# Tuning a minibinder against ParM, substitution by substitution

An arginine on a strand of the bacterial chromosome segregation protein ParM offers a binder several kinds of grip: a backbone for hydrogen bonds, a long side chain to lie against and a positive tip. An 87-residue minibinder meets this strand with a loop, while its helices cover the neighbouring surface.

Target sequence: MVRLSSTQNDVLFILYAIEAGGKAQPVPGVKILEMINSSRHSGIHGTNFRTSCHTLVENGLLSKYRNPSLKLAFKLTEDGRERAGEIYRKRLEEDQEK

Starting binder: QNELLAFGGVTFREFIRNLMRNAMSYIRAFNQGDPELAAMTAGLQPDEASGPQEAELDAQFDKEAEEVVARVKAAAKKAAKKKKKNQ

Structure prediction before any mutation:
Amino acid sequence: MVRLSSTQNDVLFILYAIEAGGKAQPVPGVKILEMINSSRHSGIHGTNFRTSCHTLVENGLLSKYRNPSLKLAFKLTEDGRERAGEIYRKRLEEDQEK
Amino acid sequence: QNELLAFGGVTFREFIRNLMRNAMSYIRAFNQGDPELAAMTAGLQPDEASGPQEAELDAQFDKEAEEVVARVKAAAKKAAKKKKKNQ
């Protein structure tokens, strides 16, 4: 089991949330970064983000896509969706109270 | 206990809620036909680039990412200034 960084957990979480909301298309990498950085007061550096995403691809958790203008996008693989679902449920359960 | 430092000045719960809100906004913009999103997502194909070609594409991504970082920072400053003006 590969350990994931905080940034990698956030990427998997947001991609899972988008798919759960009905959009399974690959998401542009800069949009993922924008969503993460807009969710907090201080953001992550773009190079750290790119490196984290490439590691997720190398580990088989994301698939990498490009459009004709070579804009980079990512989508969960089957393994990535399983891992992202675990992260999603765990984060929601840890914060829930009845 | 230093959640604010770990999550860039917000609590874990607030960060997660903000991520969910931003994911919903992305979906909404996509469904409404946002021209920028349409341009970025049209014709997406599995990426076959590797090695030196990937390094050049990484540099291009980093340039675009820095523009996003700057835009988010500018938006945060504008929101803070507007909040002061309204008080």
């Amino acid at each position: 089991m590969v350990r994931l960084s905080s940034t990698q957990n956030d990427v998997l979480f947001i991609l899972y949330a988008i798919e759960a909301g009905g959009k399974a298309q690959p998401v542009p990498g800069v949009k993922i970064l924008e969503m993460i950085n807009s969710s907090r007061h201080s953001g992550i550096h773009g190079t750290n983000f790119r490196t984290s995403c490439h590691t997720l691809v190398e580990n088989g958790l994301l698939s990498k896509y490009r459009n004709p203008s070579l804009k980079l996008a990512f989508k969960l693989t089957e393994d990535g969706r399983e891992r992202a679902g675990e992260i999603y449920r765990k984060r929601l359960e840890e914060d829930q109270e009845k | 206990q230093n959640e604010l430092l770990a999550f860039g000045g917000v609590t874990f719960r607030e960060f997660i809620r903000n991520l969910m809100r931003n994911a919903m906004s992305y979906i909404r913009a996509f469904n409404q036909g946002d021209p920028e999103l349409a341009a970025m997502t049209a014709g997406l194909q599995p990426d076959e680039a590797s090695g030196p070609q990937e390094a050049e594409l990484d540099a291009q991504f980093d340039k675009e990412a820095e523009e996003v970082v700057a835009r988010v920072k500018a938006a945060a400053k504008k929101a803070a200034k507007k909040k002061k003006k309204n008080q």

Every structure and binding outcome here comes from computation, not measurement. Each design modifies the parent sequence, meaning the best binder so far, and substituted positions always belong to the binder.

## Design 1

The substitutions are M to I at position 20 and N to L at position 22, and their predicted classification is affinity-neutral. In helix 2, I20 keeps target F13 but no longer reaches Y88. Nonpolar L22 gives up hydrogen bonds to target M35 and S39 and rests against M35 and S38, so those bonds appear dispensable. Neither substitution is kept.

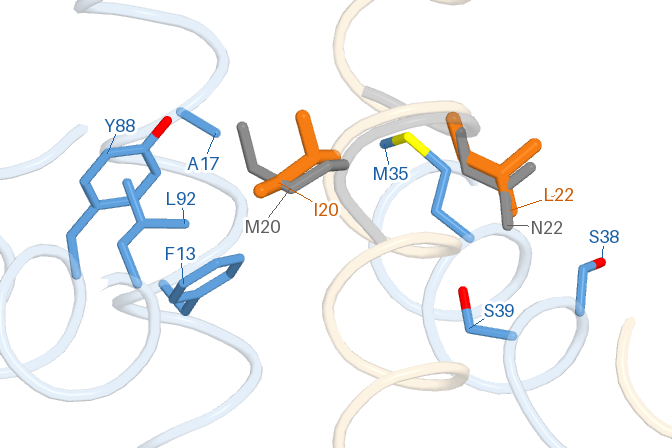
Substitutions to I20 and L22 near target F13, M35 and S38, with old side chains gray, new ones orange and target residues blue. Only one of the repeated predictions is pictured each time, with dashes for its possible hydrogen bonds; the text counts only contacts that most of the models share.

## Design 2

Basically, L to M at position 19, N to E at position 31 and A to T at position 65 push predicted binding nowhere. Flexible M19 adds target D10 to leucine's contacts, and T65 settles against target L33. E31 touches target K23 without the former hydrogen bond, and binder E36 loses its salt bridge to target K31. Gains and losses may cancel, and the parent sequence stays.

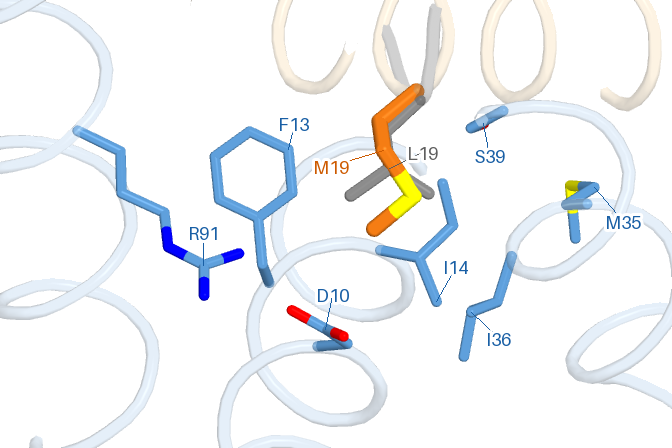
L to M at position 19, among target D10, F13, I14 and I36.

## Design 3

The likely effect of Y to P at position 26 and L to F at position 44 is that predicted binding gets much weaker. Binder Y26 lies across target I18, V27, K31 and M35, whereas proline only grazes M35. F44 keeps leucine's partners and adds more. Proline is the likelier culprit, since it removes a broad ring and may distort helix 2. Both are dropped.

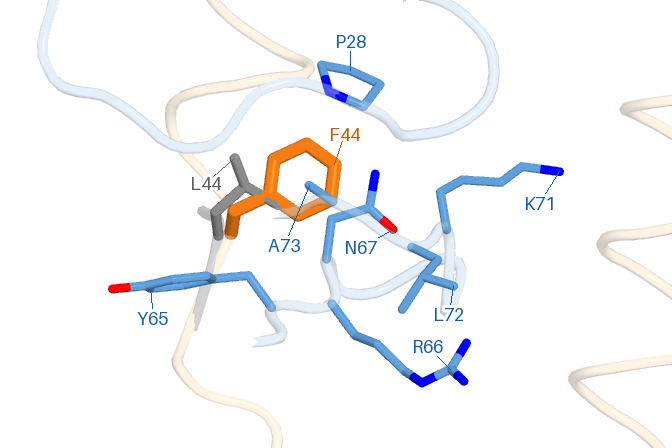
L to F at position 44, near target P28, Y65 and A73.

## Design 4

Per the model, F to Y at position 12 with A to T at position 42 probably does not alter affinity. Tyrosine's hydroxyl lets it exchange packing against target R91 for hydrogen bonds to R91 and E94, apparently an even trade. Loop position 42 only skims target N67 and P68 either way. The parent sequence stands.

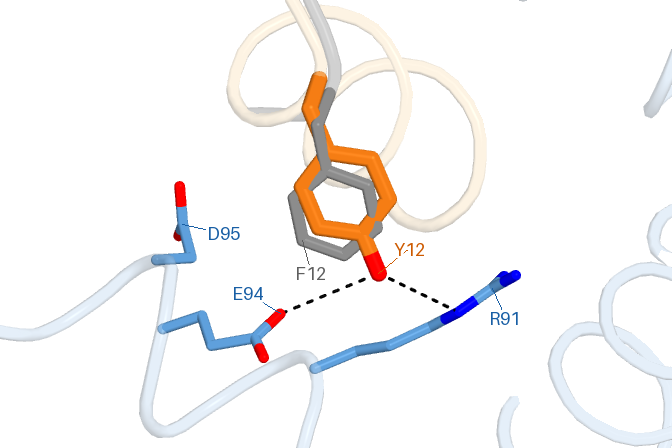
F to Y at position 12, beside target R91 and E94.

## Design 5

The variant with F to L at position 30 and Q to E at position 45, set against the parent sequence, is predicted to be an equivalent binder. Smaller L30 holds target K23 but releases Q25. Position 45 bonds to target R66 backbone to backbone, which glutamate does just as glutamine does. Neither is retained.

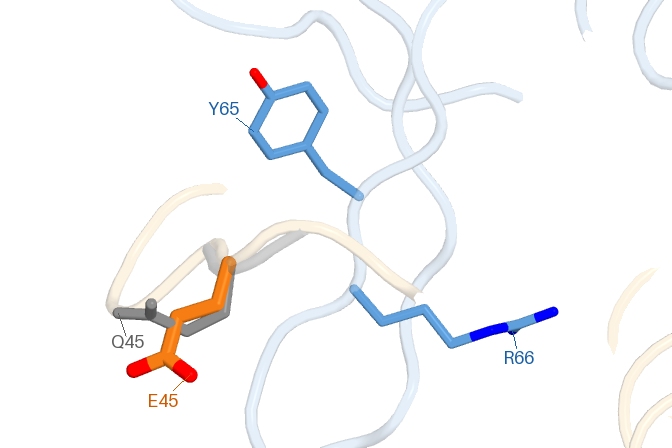
Q to E at position 45, beside target Y65 and R66.

## Design 6

F to L at position 7 with V to I at position 72 is classified by prediction as affinity-neutral. Position 7 hardly reaches target R40 in either form, and isoleucine, branched like valine, still meets target E34 and N37. Binder G8 loses its backbone bonds to target H41 and S42 at no evident cost. Nothing carries forward.

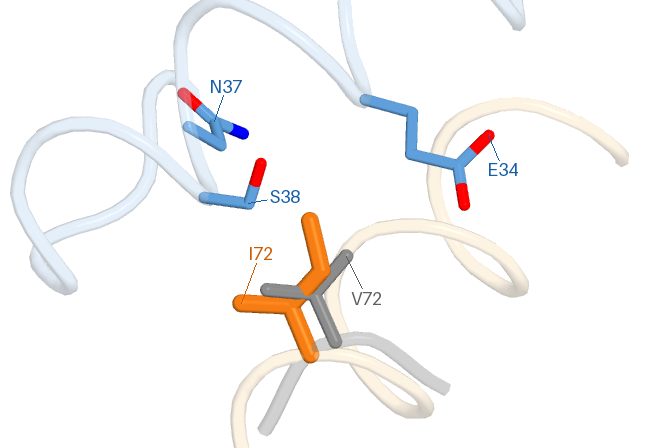
V to I at position 72, near target E34, N37 and S38.

## Design 7

Basically, R to N at position 13, N to S at position 22 and L to Y at position 44 leave modelled binding where it is. N13 still bonds to target D95, while short S22 loses the hydrogen bonds to target M35 and S39. Y44 adds target K71 and L72. A ring evidently fits here, strengthening the case against proline in design 3. The parent sequence remains.

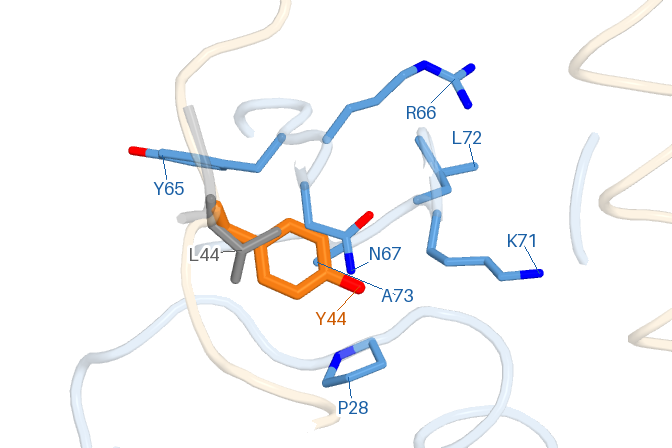
L to Y at position 44, near target Y65, K71 and L72.

## Design 8

The expected effect of L to P at position 19 and V to Y at position 68 is weaker binding. P19 retains target F13 but loses I14, I36 and the bond to S39. Y68 leaves target L33 yet gains hydrogen bonds to K31 and E34. Proline, which cannot donate a helical hydrogen bond, is again the plausible cause, though it is not tested alone. Both are discarded.

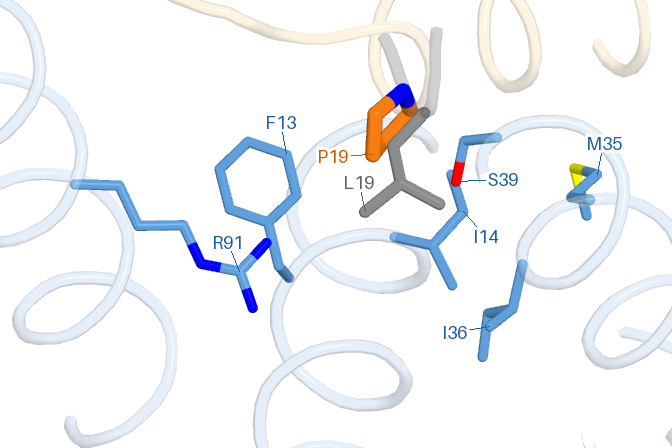
L to P at position 19, near target F13, I14, I36 and S39.

## Design 9

Per the model, A to Q at position 42 with V to N at position 69 probably boosts affinity. In helix 4, valine scarcely meets the target, whereas asparagine's amide bonds to target N37 and the backbone of I44. Q42 stays as peripheral as alanine. The contacts point toward N69 without separating the pair, and both enter the parent sequence.

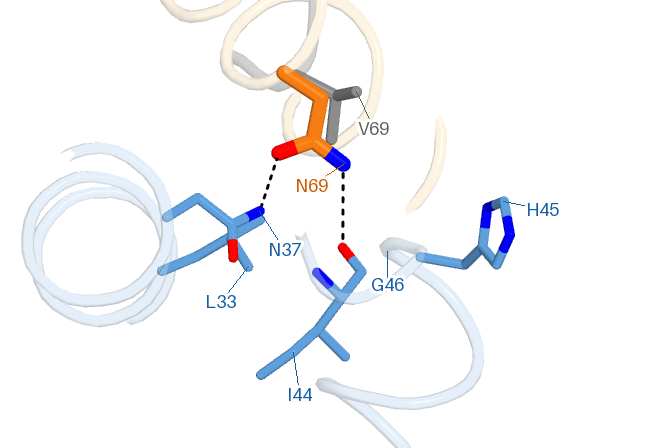
V to N at position 69, beside target N37 and I44.

## Design 10

With F to Y at position 12, N to L at position 22 and N to D at position 31, the variant is predicted to match its parent sequence. Y12 bonds to target R91 instead of packing, and L22 again sheds hydrogen bonds. Acidic D31 turns a hydrogen bond with target K23 into a salt bridge, without net benefit to the set. None is adopted.

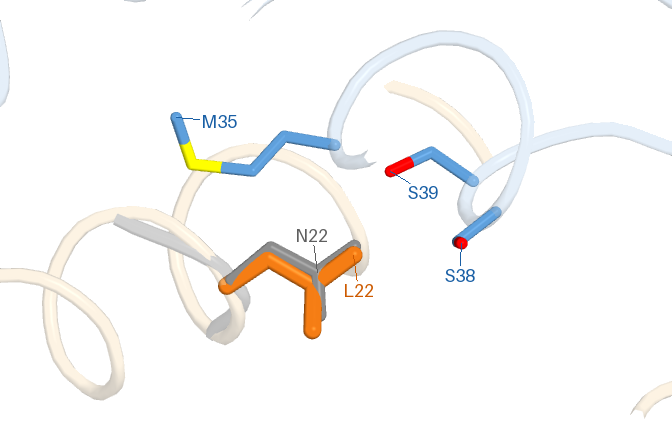
N to L at position 22, beside target M35, S38 and S39.

## Design 11

This mutant carries F to M at position 15, Q to A at position 60 and N to M at position 69; its computed classification is affinity-neutral. M15 loses target D10 but keeps S39 and R40, and A60 merely brushes target L70. M69 leans on target N37 without asparagine's hydrogen bonds, so reaching this patch may matter more than bonding to it. The parent sequence is unchanged.

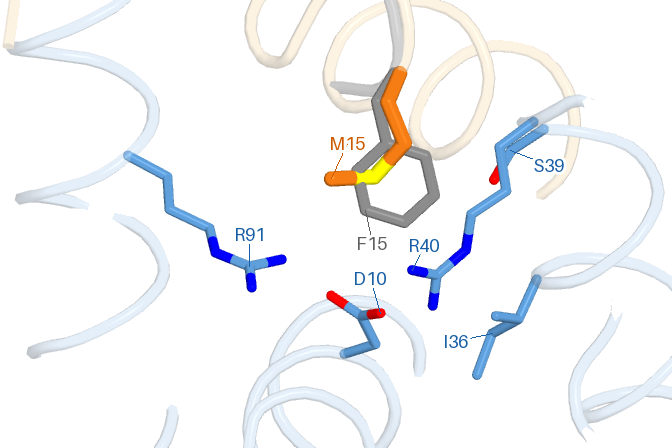
F to M at position 15, near target D10, S39 and R40.

## Design 12

Basically, L to M at position 19, L to A at position 57 and E to D at position 64 push predicted binding upward. M19 again adds target D10. Small A57 meets target L72 instead of R66 and L70, while binder Q53 takes up L70. Shorter D64 keeps the salt bridge to target K71. Since M19 also appears in neutral design 2, the benefit may depend on its companions. All three join the parent sequence.

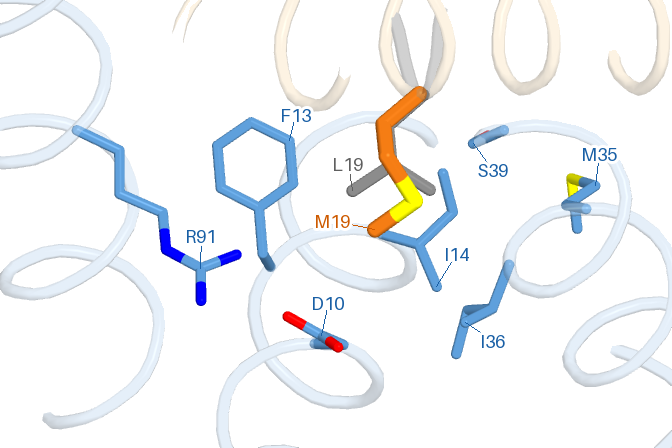
L to M at position 19, surrounded by target D10, F13, I14, I36 and S39.

## Design 13

The likely effect of F to Y at position 30 and Q to E at position 53 is that modelled binding gets neither stronger nor weaker. Y30 covers target K23 and Q25 as phenylalanine does. E53 forms a salt bridge with target R66, replacing a backbone hydrogen bond there and the contact with L70. Neither is carried forward.

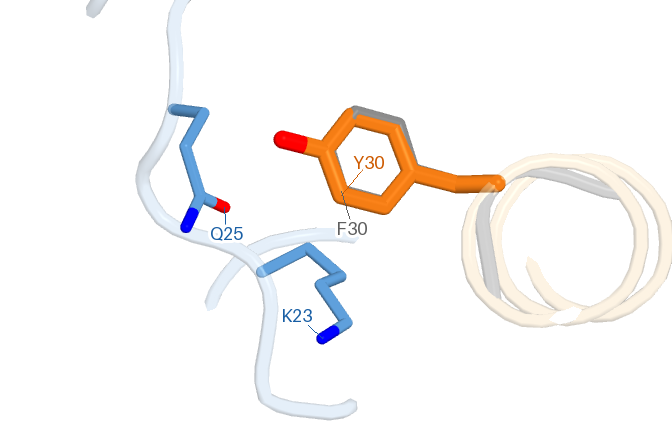
F to Y at position 30, beside target K23 and Q25.

## Design 14

Per the model, L to E at position 44 with F to Y at position 61 probably lowers affinity sharply. E44 touches target P26 and Y65 but abandons R66, N67 and A73, suggesting that a charge sits poorly in leucine's place. Y61 keeps all of phenylalanine's partners, although a cost from its hydroxyl cannot be excluded. Both are rejected.

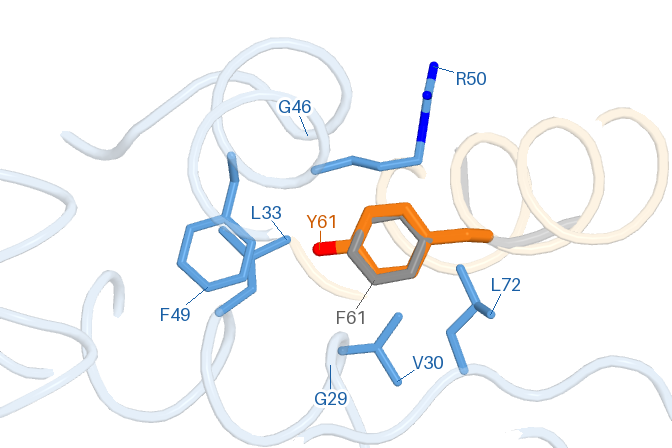
F to Y at position 61, among target G29, V30, F49, R50 and L72.

## Design 15

The variant with Q to K at position 45, D to E at position 58 and Q to I at position 60 is expected to bind about as well as the parent sequence. K45 preserves the backbone pairing with target R66, and E58 the salt bridge to target R50. I60 gains contact with target L70, with no overall payoff. The parent sequence holds.

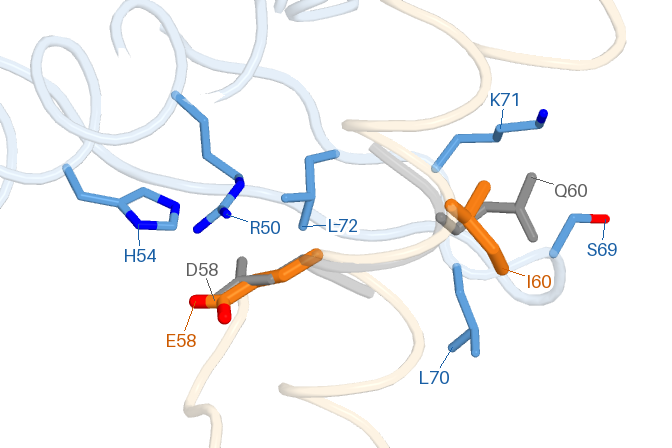
Substitutions to E58 and I60, near target R50, H54 and L70.

## Design 16

For L to E at position 44 with Q to W at position 45, the predicted classification is affinity-reducing. E44 nearly leaves the target, and W45 takes over leucine's patch on target Y65, R66, N67 and A73, forfeiting the backbone pairing with R66. The loop seems to rearrange to put a nonpolar group there, and binder A39 and Q42 lose their bonds to target N67. Neither is kept.

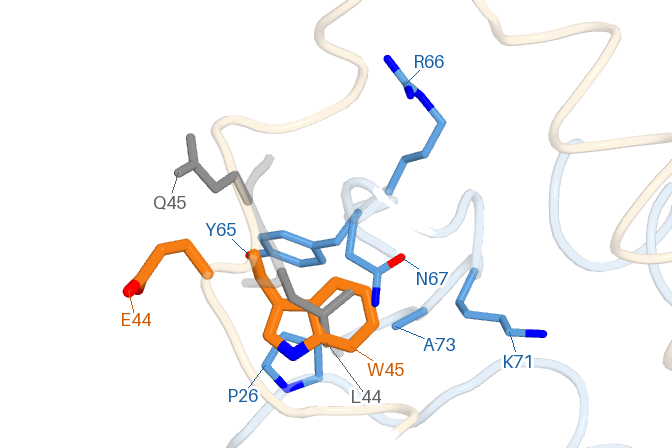
Substitutions to E44 and W45, near target Y65, R66, N67 and A73.

## Design 17

Basically, R to H at position 17, F to D at position 30 and D to S at position 62 push computed binding downward. H17 and S62 reduce salt bridges with target D95 and R50, respectively, to hydrogen bonds. D30 gains a salt bridge to target K23 but loses the ring's contact with Q25. Any of these losses could contribute, and the set is dropped.

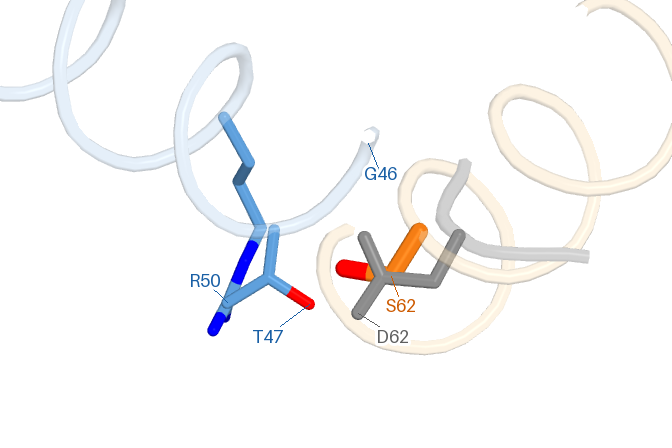
D to S at position 62, beside target T47 and R50.

## Design 18

The expected effect of Q to L at position 42 and D to Y at position 47 is essentially unchanged binding. Their backbone hydrogen bonds, to target N67 and K64 respectively, persist. Y47 loses salt bridges to target K64 and R66, but its ring lies along that strand and reaches L72, perhaps compensating. The parent sequence stays.

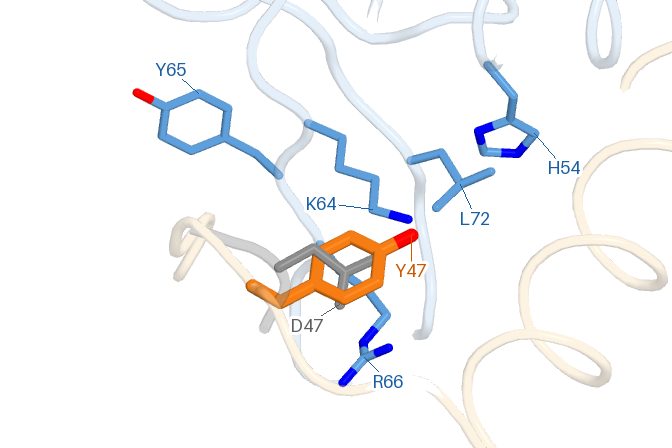
D to Y at position 47, near target K64, R66 and L72.

## What the predictions favor

The best binder is design 12, which carries M19, Q42, A57, D64 and N69 and is predicted to bind more strongly than the start.

Final sequence: QNELLAFGGVTFREFIRNMMRNAMSYIRAFNQGDPELAAMTQGLQPDEASGPQEAEADAQFDKDAEEVNARVKAAAKKAAKKKKKNQ

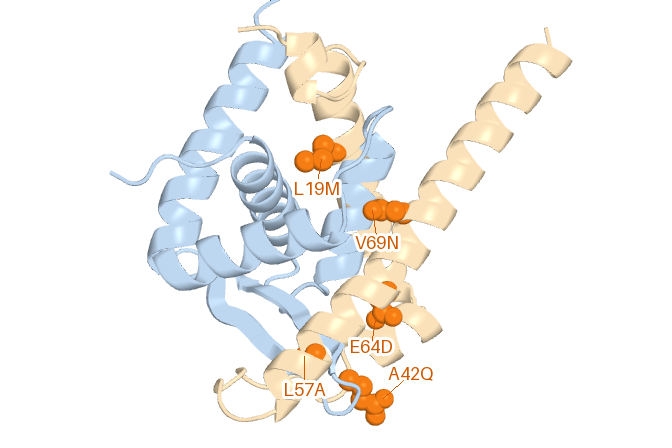
The final complex, with the target pale blue, the binder pale orange and side chains that differ from the start as orange spheres.

The predictions favor an unbroken helix 2 with large hydrophobic side chains: methionine or leucine at position 19 against target F13, I14 and I36, and tyrosine at 26 across target I18, V27 and M35. In the loop, they favor leucine or tyrosine at 44 and backbone pairing from 45 and 47 to target R66 and K64, with considerable freedom in those side chains.

Along helix 4, the favored arrangement puts F61 against target V30, F49 and L72, with acids at 58 and 62 facing target R50 and another at 64 facing target K71. Position 69 takes asparagine or methionine, reaching target N37. Alanine suits 57, at least alongside M19 and D64.

Extra contacts alone often bring no predicted gain. The substitutions to avoid, each inferred from combined changes, are proline within helix 2, glutamate at 44, and the joint removal of the ring at 30 and the salt bridges from 17 and 62.